The target was lysozyme from Clostridium, possibly a single domain of it.

Target sequence: MKGIDVSNNNGNINFEKVKNDGVECCYIKATEGTTFKDGYLYTNYCNAKQNGLKVGFYHFLVGTSSPETQAHNFYNAIKDKSIDLIPMLDIEVNFDGLVDYVERFINRFKELSNMQIGIYTYTGFLSNLKGKFTEYLLWEANYNDKPWNLPSNSYTLVGHQYTEKGKVDGITGVCDVNEFNDGILLTSTKGEWIQDDTGYWYKHSDGSYVKCDWEKIDGEWYYFDYKGYRVTGWLHLTSNNQDYYFYSDGKMAHDCELWGTYKFDSNGVATKI

Starting minibinder sequence: MDEILKELFEQLKRLIEEVEEAIEDWREGEMTNEEFADFLRQQMATIRLVIKPIVDRIEELAKQ

A model of the two together, with the target as the first chain:
């Protein structure tokens, strides 16, 4: 899918013209360092969304301030927005301890947001990452004007920024132009309950679902069996040797007593009275 | 029949049906040997967890 990425440097943008020029998605600069927020963040977000573009955000990583505080700056800037694309960490400044900074930023951001995150950098910068972070999706800059024509590396490629001199209707001057694949689509933690003849399962917006594990949905805990159906009634989990009870709607019993014979703690663990 | 007993028997029946379904899934290669063994351990313990209150209630009725 054709995409652009923008910041305050692009000025006012006519996103209706951008959409009509075949652009499907937009990455918007949110933050840089611990305190900077892009002055066009809100304007670009609102106008891109109103004109039917898929929207994502990026943070520019710097070495002069705490990576955890930078992660807070980024999350606070985007947490109130409807996000369509995986957030991106822009890594293009080299400094002593870069690998540690990137790791600490990513860990704190995931902790704050419970969201996927990818990385952006350019081809010549990759060696500075020392072969790390290959478990994260890569948006790679290489201004060769040949989408997807990139040197081999160990990363899973989801985007190629192939020019910084693109001409896009609705943008004054030049802009960054990209090709992306569907790997940039954010896996939503929100989804929908599906009922079939077997029971209820919870379909995420990307079509995935949980099996043999817990999920918290709308403030309530559920457990899904090996086929992905929510459990009702009693359950013994061999992994922690604990007993649980699930109501007929699949909600875990917690902080209660049932039948005068069992109590359930804040974690849902049953003990006989 | 006691509503609590009715619910427990309905769950017990479903737990047994799930064992039958899992046997077929394992035969068809949809579960590994380790996954099937783990399923069986958990299912057996859950079945025991359901059977215990059934037995307790039946024994209570037997004293009447």
């Amino acid at each position: 899918m054709k995409g652009i990425d923008v910041s305050n440097n692009n000025g006012n943008i006519n996103f209706e013209k951008v959409k009509n020029d075949g652009v499907e998605c937009c990455y918007i600069k949110a933050t840089e360092g611990t305190t900077f927020k892009d002055g066009y963040l809100y304007t670009n977000y609102c106008n891109a969304k109103q004109n039917g573009l898929k929207v994502g955000f990026y943070h520019f990583l710097v070495g002069t301030s705490s990576p955890e505080t930078q992660a807070h700056n980024f999350y606070n800037a985007i947490k109130d927005k409807s996000i369509d694309l995986i957030p991106m960490l822009d890594i293009e400044v080299n400094f002593d301890g870069l690998v540690d900074y990137v790791e600490r930023f990513i860990n704190r951001f995931k902790e704050l947001s419970n969201m996927q995150i990818g990385i952006y950098t350019y081809t010549g910068f990759l060696s500075n990452l020392k072969g790390k972070f290959t478990e994260y999706l890569l948006w790679e800059a290489n201004y060769n004007d040949k989408p997807w024509n990139l040197p081999s590396n160990s990363y899973t490629l989801v985007g190629h920024q192939y020019t910084e001199k693109g001409k896009v209707d609705g943008i004054t001057g030049v802009c960054d132009v990209n090709e992306f694949n569907d790997g940039i689509l954010l896996t939503s933690t929100k989804g929908e309950w599906i009922q079939d003849d077997t029971g209820y399962w919870y379909k995420h917006s990307d079509g995935s679902y949980v099996k043999c594990d817990w999920e918290k949905i709308d403030g309530e805990w559920y457990y899904f069996d090996y086929k992905g159906y929510r459990v009702t009634g009693w359950l013994h989990l061999t992994s922690n040797n604990q007993d649980y009870y699930f109501y007929s709607d699949g909600k875990m019993a917690h902080d209660c007593e049932l039948w005068g014979t069992y109590k359930f703690d804040s974690n849902g663990v049953a003990t006989k009275i | 029949m006691d509503e609590i007993l009715k619910e427990l028997f309905e769950q017990l029946k479903r737990l047994i049906e799930e064992v039958e379904e899992a046997i077929e899934d394992w035969r068809e290669g949809e579960m590994t040997n380790e996954e099937f063994a783990d399923f069986l351990r958990q299912q057996m313990a859950t079945i025991r967890l359901v059977i215990k209150p059934i037995v307790d209630r039946i024994e209570e009725l037997a004293k009447q």

All structures and effects on binding described here were predicted by computation, and none was measured.

## Q42->N

In the starting design, which served as the first parent, Q42 on the binder's second helix lay against target H236, L237 and T238 and formed a hydrogen bond to the T238 backbone. Shortening it to asparagine was predicted to impair binding. N42 still hydrogen-bonded to T238, but it no longer touched H236 or L237. Since both side chains end in an amide, the cost probably came from the missing methylene group and the packing that it allowed. Q42 was retained.

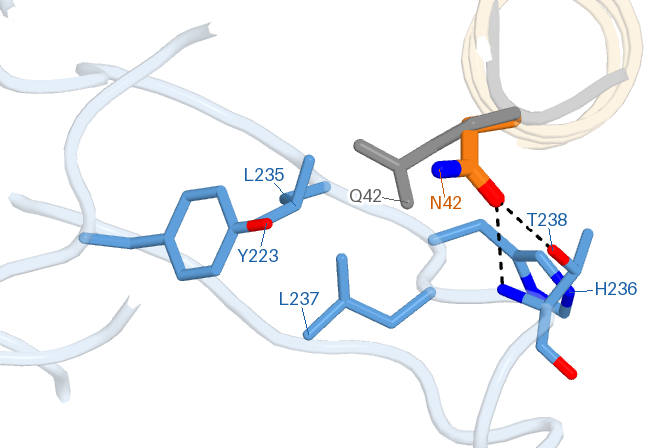
The Q42->N swap, with the old side chain in gray, the new one in orange, and target Y223, L235, H236, L237 and T238 in blue. The close-ups each come from a single predicted structure, whose polar contacts are dashed; only those that persist from model to model count as bonds in the text.

## T46->N

One turn further along the same helix, T46 made a hydrogen bond to the backbone of target H236. The asparagine mutant was predicted to bind far worse than the parent and was discarded. It could not be placed on the target with any confidence, so its contacts were unknown. Threonine may have suited this site because its compact side chain held a hydroxyl at the distance needed to meet the target strand, a geometry that a larger amide would not easily reproduce.

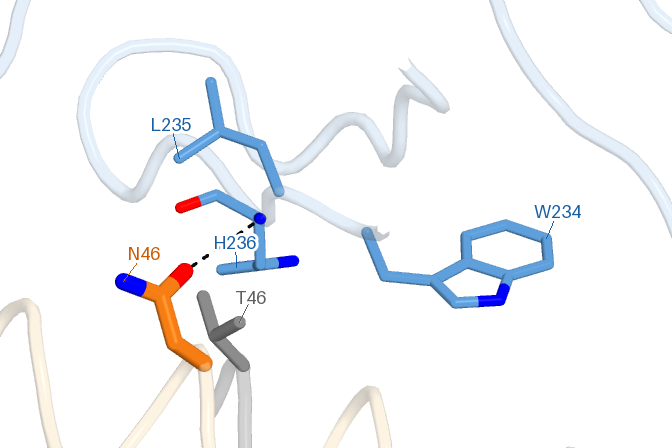
The T46->N swap beside target W234, L235 and H236.

## A45->P

Binder A45, which rested against target H236 from the middle of the second helix, was replaced by proline. This swap was predicted to destabilize the complex and was not kept. P45 still touched H236, but the surrounding contacts shifted: binder Q42 gained a hydrogen bond to the H236 backbone and stopped packing against target T238, while binder L49 came into contact with H236. Proline cannot donate a backbone hydrogen bond, and it may have distorted the helix where it met the target.

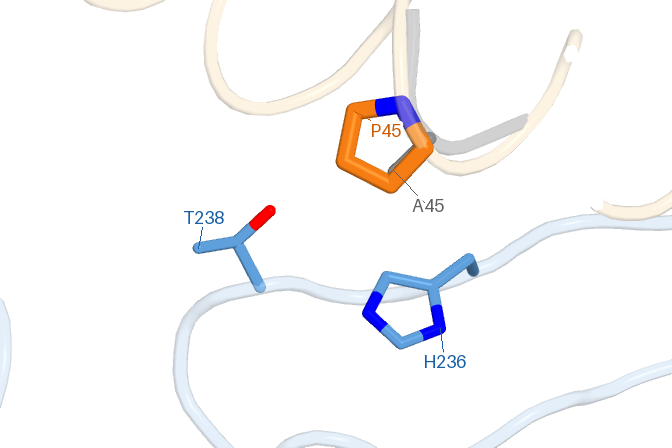
The A45->P swap with target H236 and T238, the old binder overlaid on the new pose.

## A45->T

The same alanine, with its methyl group against target H236, was next exchanged for threonine. The mutant was predicted to bind worse, so A45 stayed. T45 preserved the H236 contact, and the contacts alone did not explain the loss. Threonine and proline are both bulkier than alanine and less favorable within a helix, which suggested that the position preferred a small residue with a strong helical tendency.

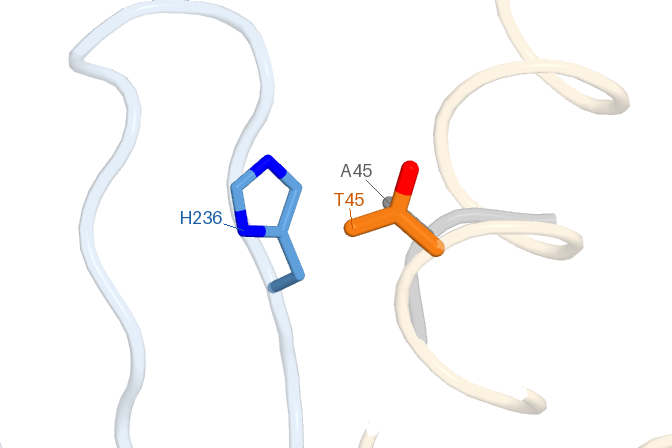
The A45->T swap next to target H236.

## E20->D

E20, on the binder's first helix, had no persistent contact with the target. Its replacement by aspartate was predicted to leave binding essentially unchanged, and the parent was retained. D20 likewise stayed clear of the target, although binder L49 picked up a contact with target H236 elsewhere. A swap that conserved the charge at a position outside the interface presumably had little to disturb.

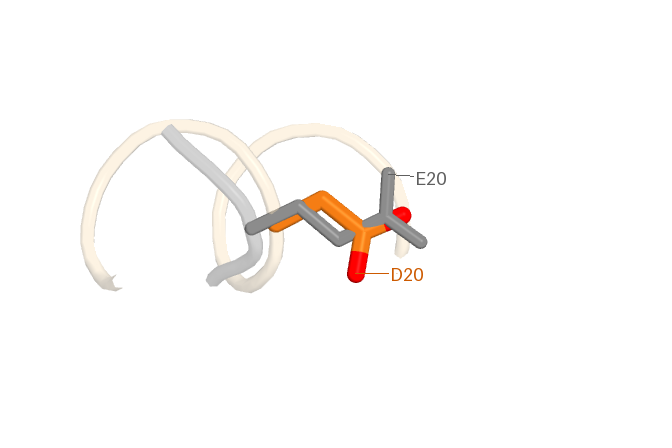
The E20->D swap, with no target residue near enough to be drawn.

## E21->D

The neighboring binder residue, E21, formed a salt bridge with K227 in a target loop. Shortening it to aspartate was predicted to be tolerated, though without a gain that would displace the parent. D21 maintained the salt bridge, and binder L49 again touched target H236. The long, flexible lysine could probably reach a carboxylate on either side chain, making the length of the acid unimportant.

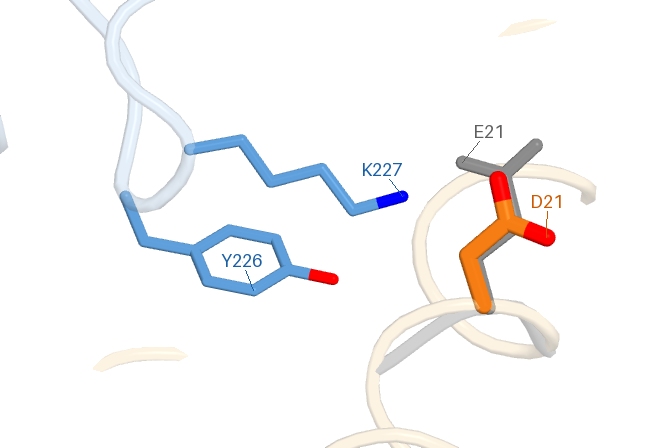
The E21->D swap with target Y226 and K227, the old binder overlaid on the new pose.

## D25->G

Near the end of the first helix, binder D25 hydrogen-bonded to target Y226. Removing its side chain with a swap to glycine was predicted to impair binding. G25 made no lasting contact with the target. The lost bond to the tyrosine was a likely cause, although glycine also tends to loosen helices, and this mutant could not separate the two effects. The aspartate was kept.

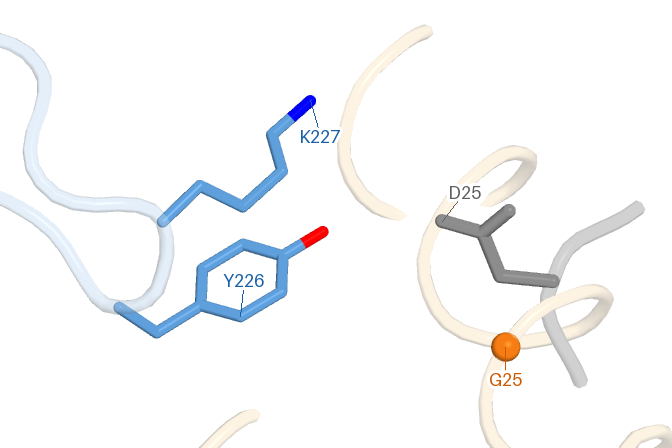
The D25->G swap near target Y226 and K227.

## F39->Y

F39, on the binder's second helix, also lay against target Y226, and the swap to tyrosine added a hydroxyl to its ring. The mutant was predicted to bind about as well as the parent, which remained in place. Y39 met Y226 as the phenylalanine had. The shared aromatic ring appeared sufficient for this contact, with the hydroxyl bringing no evident benefit or penalty.

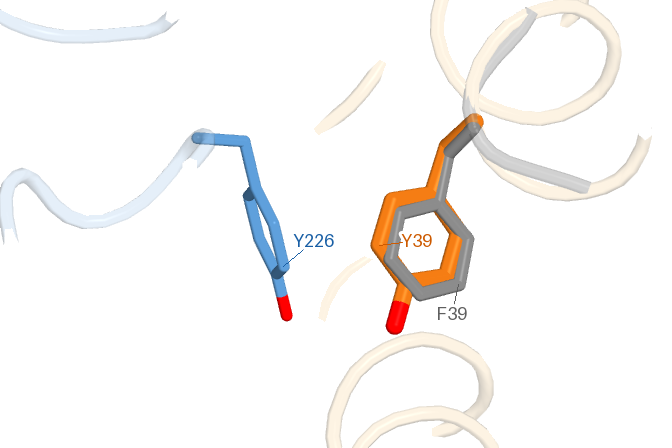
The F39->Y swap beside target Y226.

## Q11->L

Q11 on the first helix touched target G233 and W234 and hydrogen-bonded to the W234 backbone. Leucine in its place was predicted to be severely damaging, and the swap was dropped. L11 kept only the contact with G233, and binder I4 lost its contact with target W259. A hydrocarbon side chain cannot satisfy a polar backbone group, so the swap probably removed an attachment that helped hold the beginning of this helix against the target.

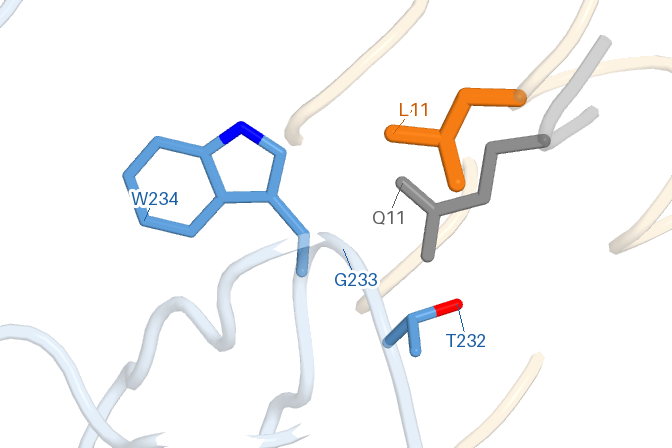
The Q11->L swap with target T232, G233 and W234.

## Q11->D

Another mutant replaced Q11, and the amide that bonded to the backbone of target W234, with a shorter, negatively charged aspartate. This was predicted to destabilize the complex, though less severely than leucine, and the parent was unchanged. D11 only grazed target G233 and made no hydrogen bond to W234. Polarity alone was apparently insufficient, perhaps because a carboxylate can accept hydrogen bonds but, unlike an amide, cannot donate them.

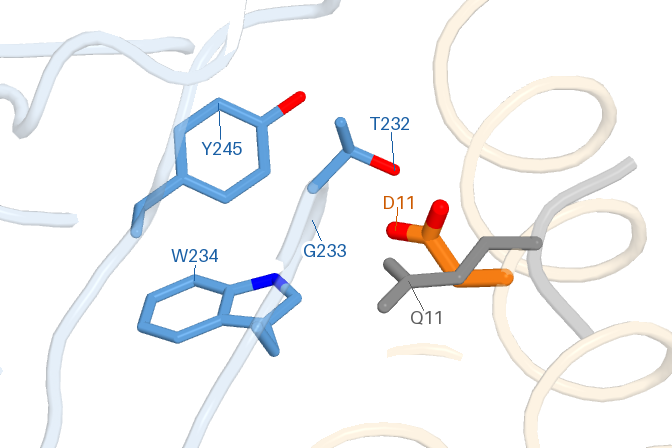
The Q11->D swap with target T232, G233, W234 and Y245.

## Q11->N

Asparagine was then substituted for Q11, shortening the side chain that lay along target G233 and W234 while conserving its amide. The swap was predicted to improve binding, and this mutant became the parent. N11 kept the hydrogen bond to the W234 backbone without the packing that glutamine had provided, and binder T46 gained a contact with target L235.

Asparagine and aspartate are nearly the same size, so their opposite outcomes pointed to the neutral amide as the important feature. Making the same bond from a shorter, less flexible side chain may have cost less conformational freedom or allowed the helices to settle more closely on the target.

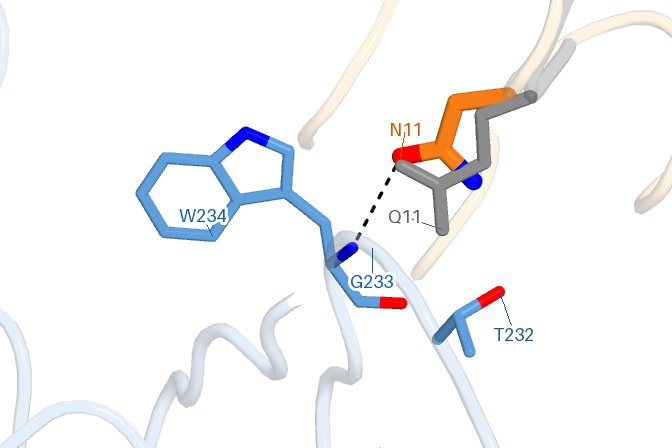
The Q11->N swap with target T232, G233 and W234, the old binder overlaid on the new pose.

## Q42->F

In the parent carrying N11, binder Q42 contacted target L235, H236, L237 and T238 and bonded to the T238 backbone. With phenylalanine at this position, the design was predicted to bind far worse and was set aside. F42 reached target Y223, L235 and L237 but gave up H236 and T238. Elsewhere, binder L49 met target L235 and binder P53 met target W234 and Y262, while binder A22 lost contact with target Y226. These scattered changes suggested that the rigid ring had shifted the binder on the target, at a cost that the new hydrophobic contacts did not repay.

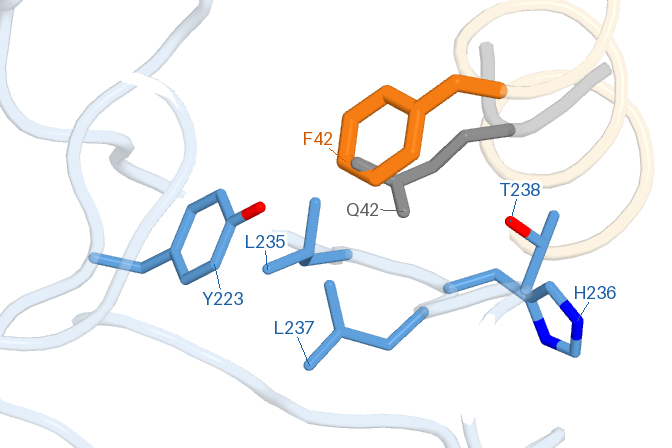
The Q42->F swap among target Y223, L235, H236, L237 and T238.

## L8->K

L8, on the binder's first helix, made only glancing contact with target W234. Changing it to lysine was predicted to impair binding greatly, so leucine was retained. K8 remained at the margin of W234, and binder K52 no longer lay close to the like-charged target K272. Neither observation accounted for so large a loss. The leucine may have supported packing between the binder's own helices, or a charge may have been poorly accommodated beside the tryptophan.

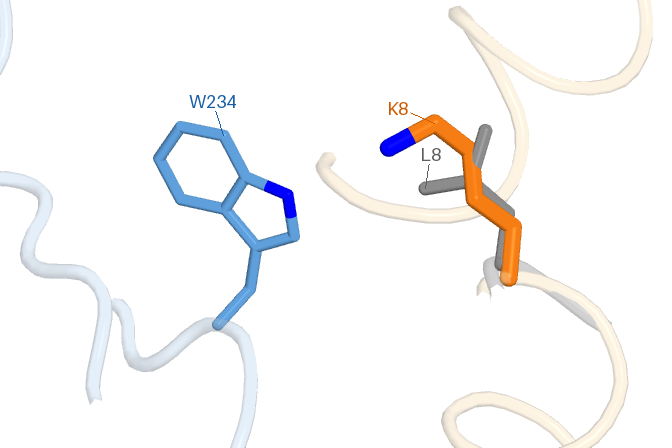
The L8->K swap near target W234.

## E30->G

E30 sat in the loop connecting the binder's helices and did not consistently touch the target. A swap to glycine was predicted to be neutral for binding and was not carried forward. G30 was similarly uninvolved in the interface. In contrast to position 25, glycine here removed no bond to the target, and its flexibility was probably easier to accommodate in a loop.

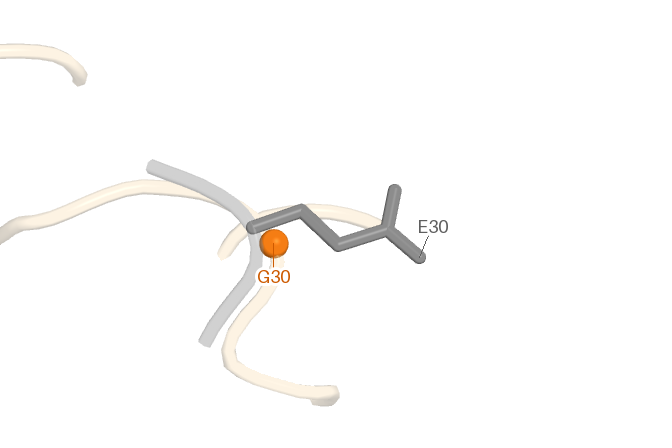
The E30->G swap, with no target residue close enough to appear.

## L49->R

Binder L49, on the second helix, lay against target W234, H236 and D243 and was exchanged for arginine. The swap was predicted to destabilize the complex strongly and was rejected. R49 formed a salt bridge with D243 but left W234 and H236. Binder Q42 also lost its hydrogen bond and packing with target T238, while binder P53 came against target W234 and Y262. The new charge pair apparently could not compensate for removing a hydrophobic side chain from the tryptophan surface.

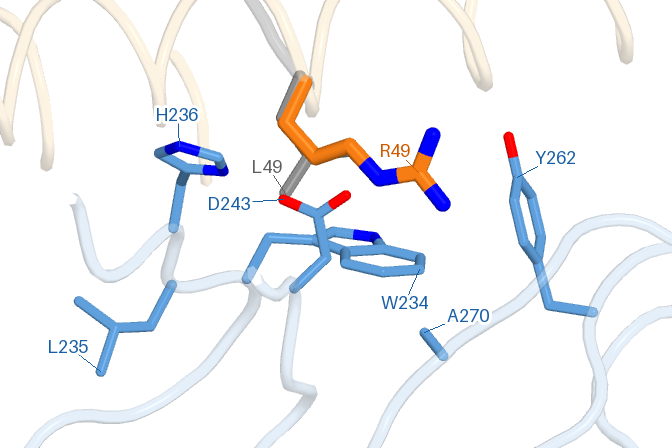
The L49->R swap with target W234, L235, H236, D243, Y262 and A270.

## P53->I

P53 lay within the binder's second helix and had no sustained target contact in the parent. Replacing it with isoleucine was predicted to stabilize the complex, and the mutant became the new parent. I53 nestled against target W234 and Y262, while binder Q42 ceased to pack against target T238. The branched hydrocarbon probably extended the hydrophobic patch formed by binder L49 and V50. Removing proline may also have made the helix more regular, a contribution that this swap alone could not distinguish.

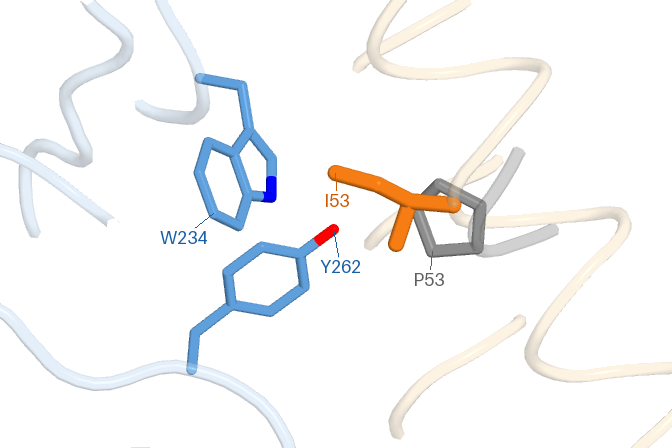
The P53->I swap beside target W234 and Y262.

## The resulting design

The best design overall carried Q11->N/P53->I and was predicted to bind far better than the starting minibinder, with a confidently modelled interface.

Final sequence: MDEILKELFENLKRLIEEVEEAIEDWREGEMTNEEFADFLRQQMATIRLVIKIIVDRIEELAKQ

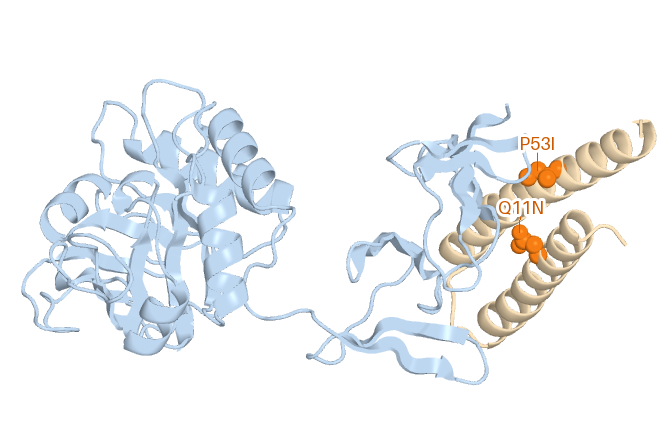
The whole final complex, with the target in pale blue, the binder in pale orange, and the side chains that differ from the start as orange spheres.

Taken together, the predictions favored a binder that engaged both the backbone and the side chains of the target strand from W234 to L237. Backbone hydrogen bonds came from a neutral amide at binder position 11, preferably asparagine, and from threonine at 46. Hydrophobic residues at 49, 50 and 53 covered target W234, with isoleucine at 53 also reaching target Y262. Alanine was preferred at 45, against target H236. Glutamine was preferred at 42 over a shorter amide or an aromatic ring, although in the final model it touched only target L237.

At the target loop containing Y226 and K227, the predictions favored keeping aspartate at binder position 25, and they accepted either acidic residue at 21 and either phenylalanine or tyrosine at 39. Binder positions 20 and 30, outside the interface, tolerated the swaps tested. The changes to avoid, on these predictions, were leucine or aspartate at 11, asparagine at 46, proline or threonine at 45, glycine at 25, and a positive charge in place of the leucine at 8 or 49, even where that charge found a salt-bridge partner.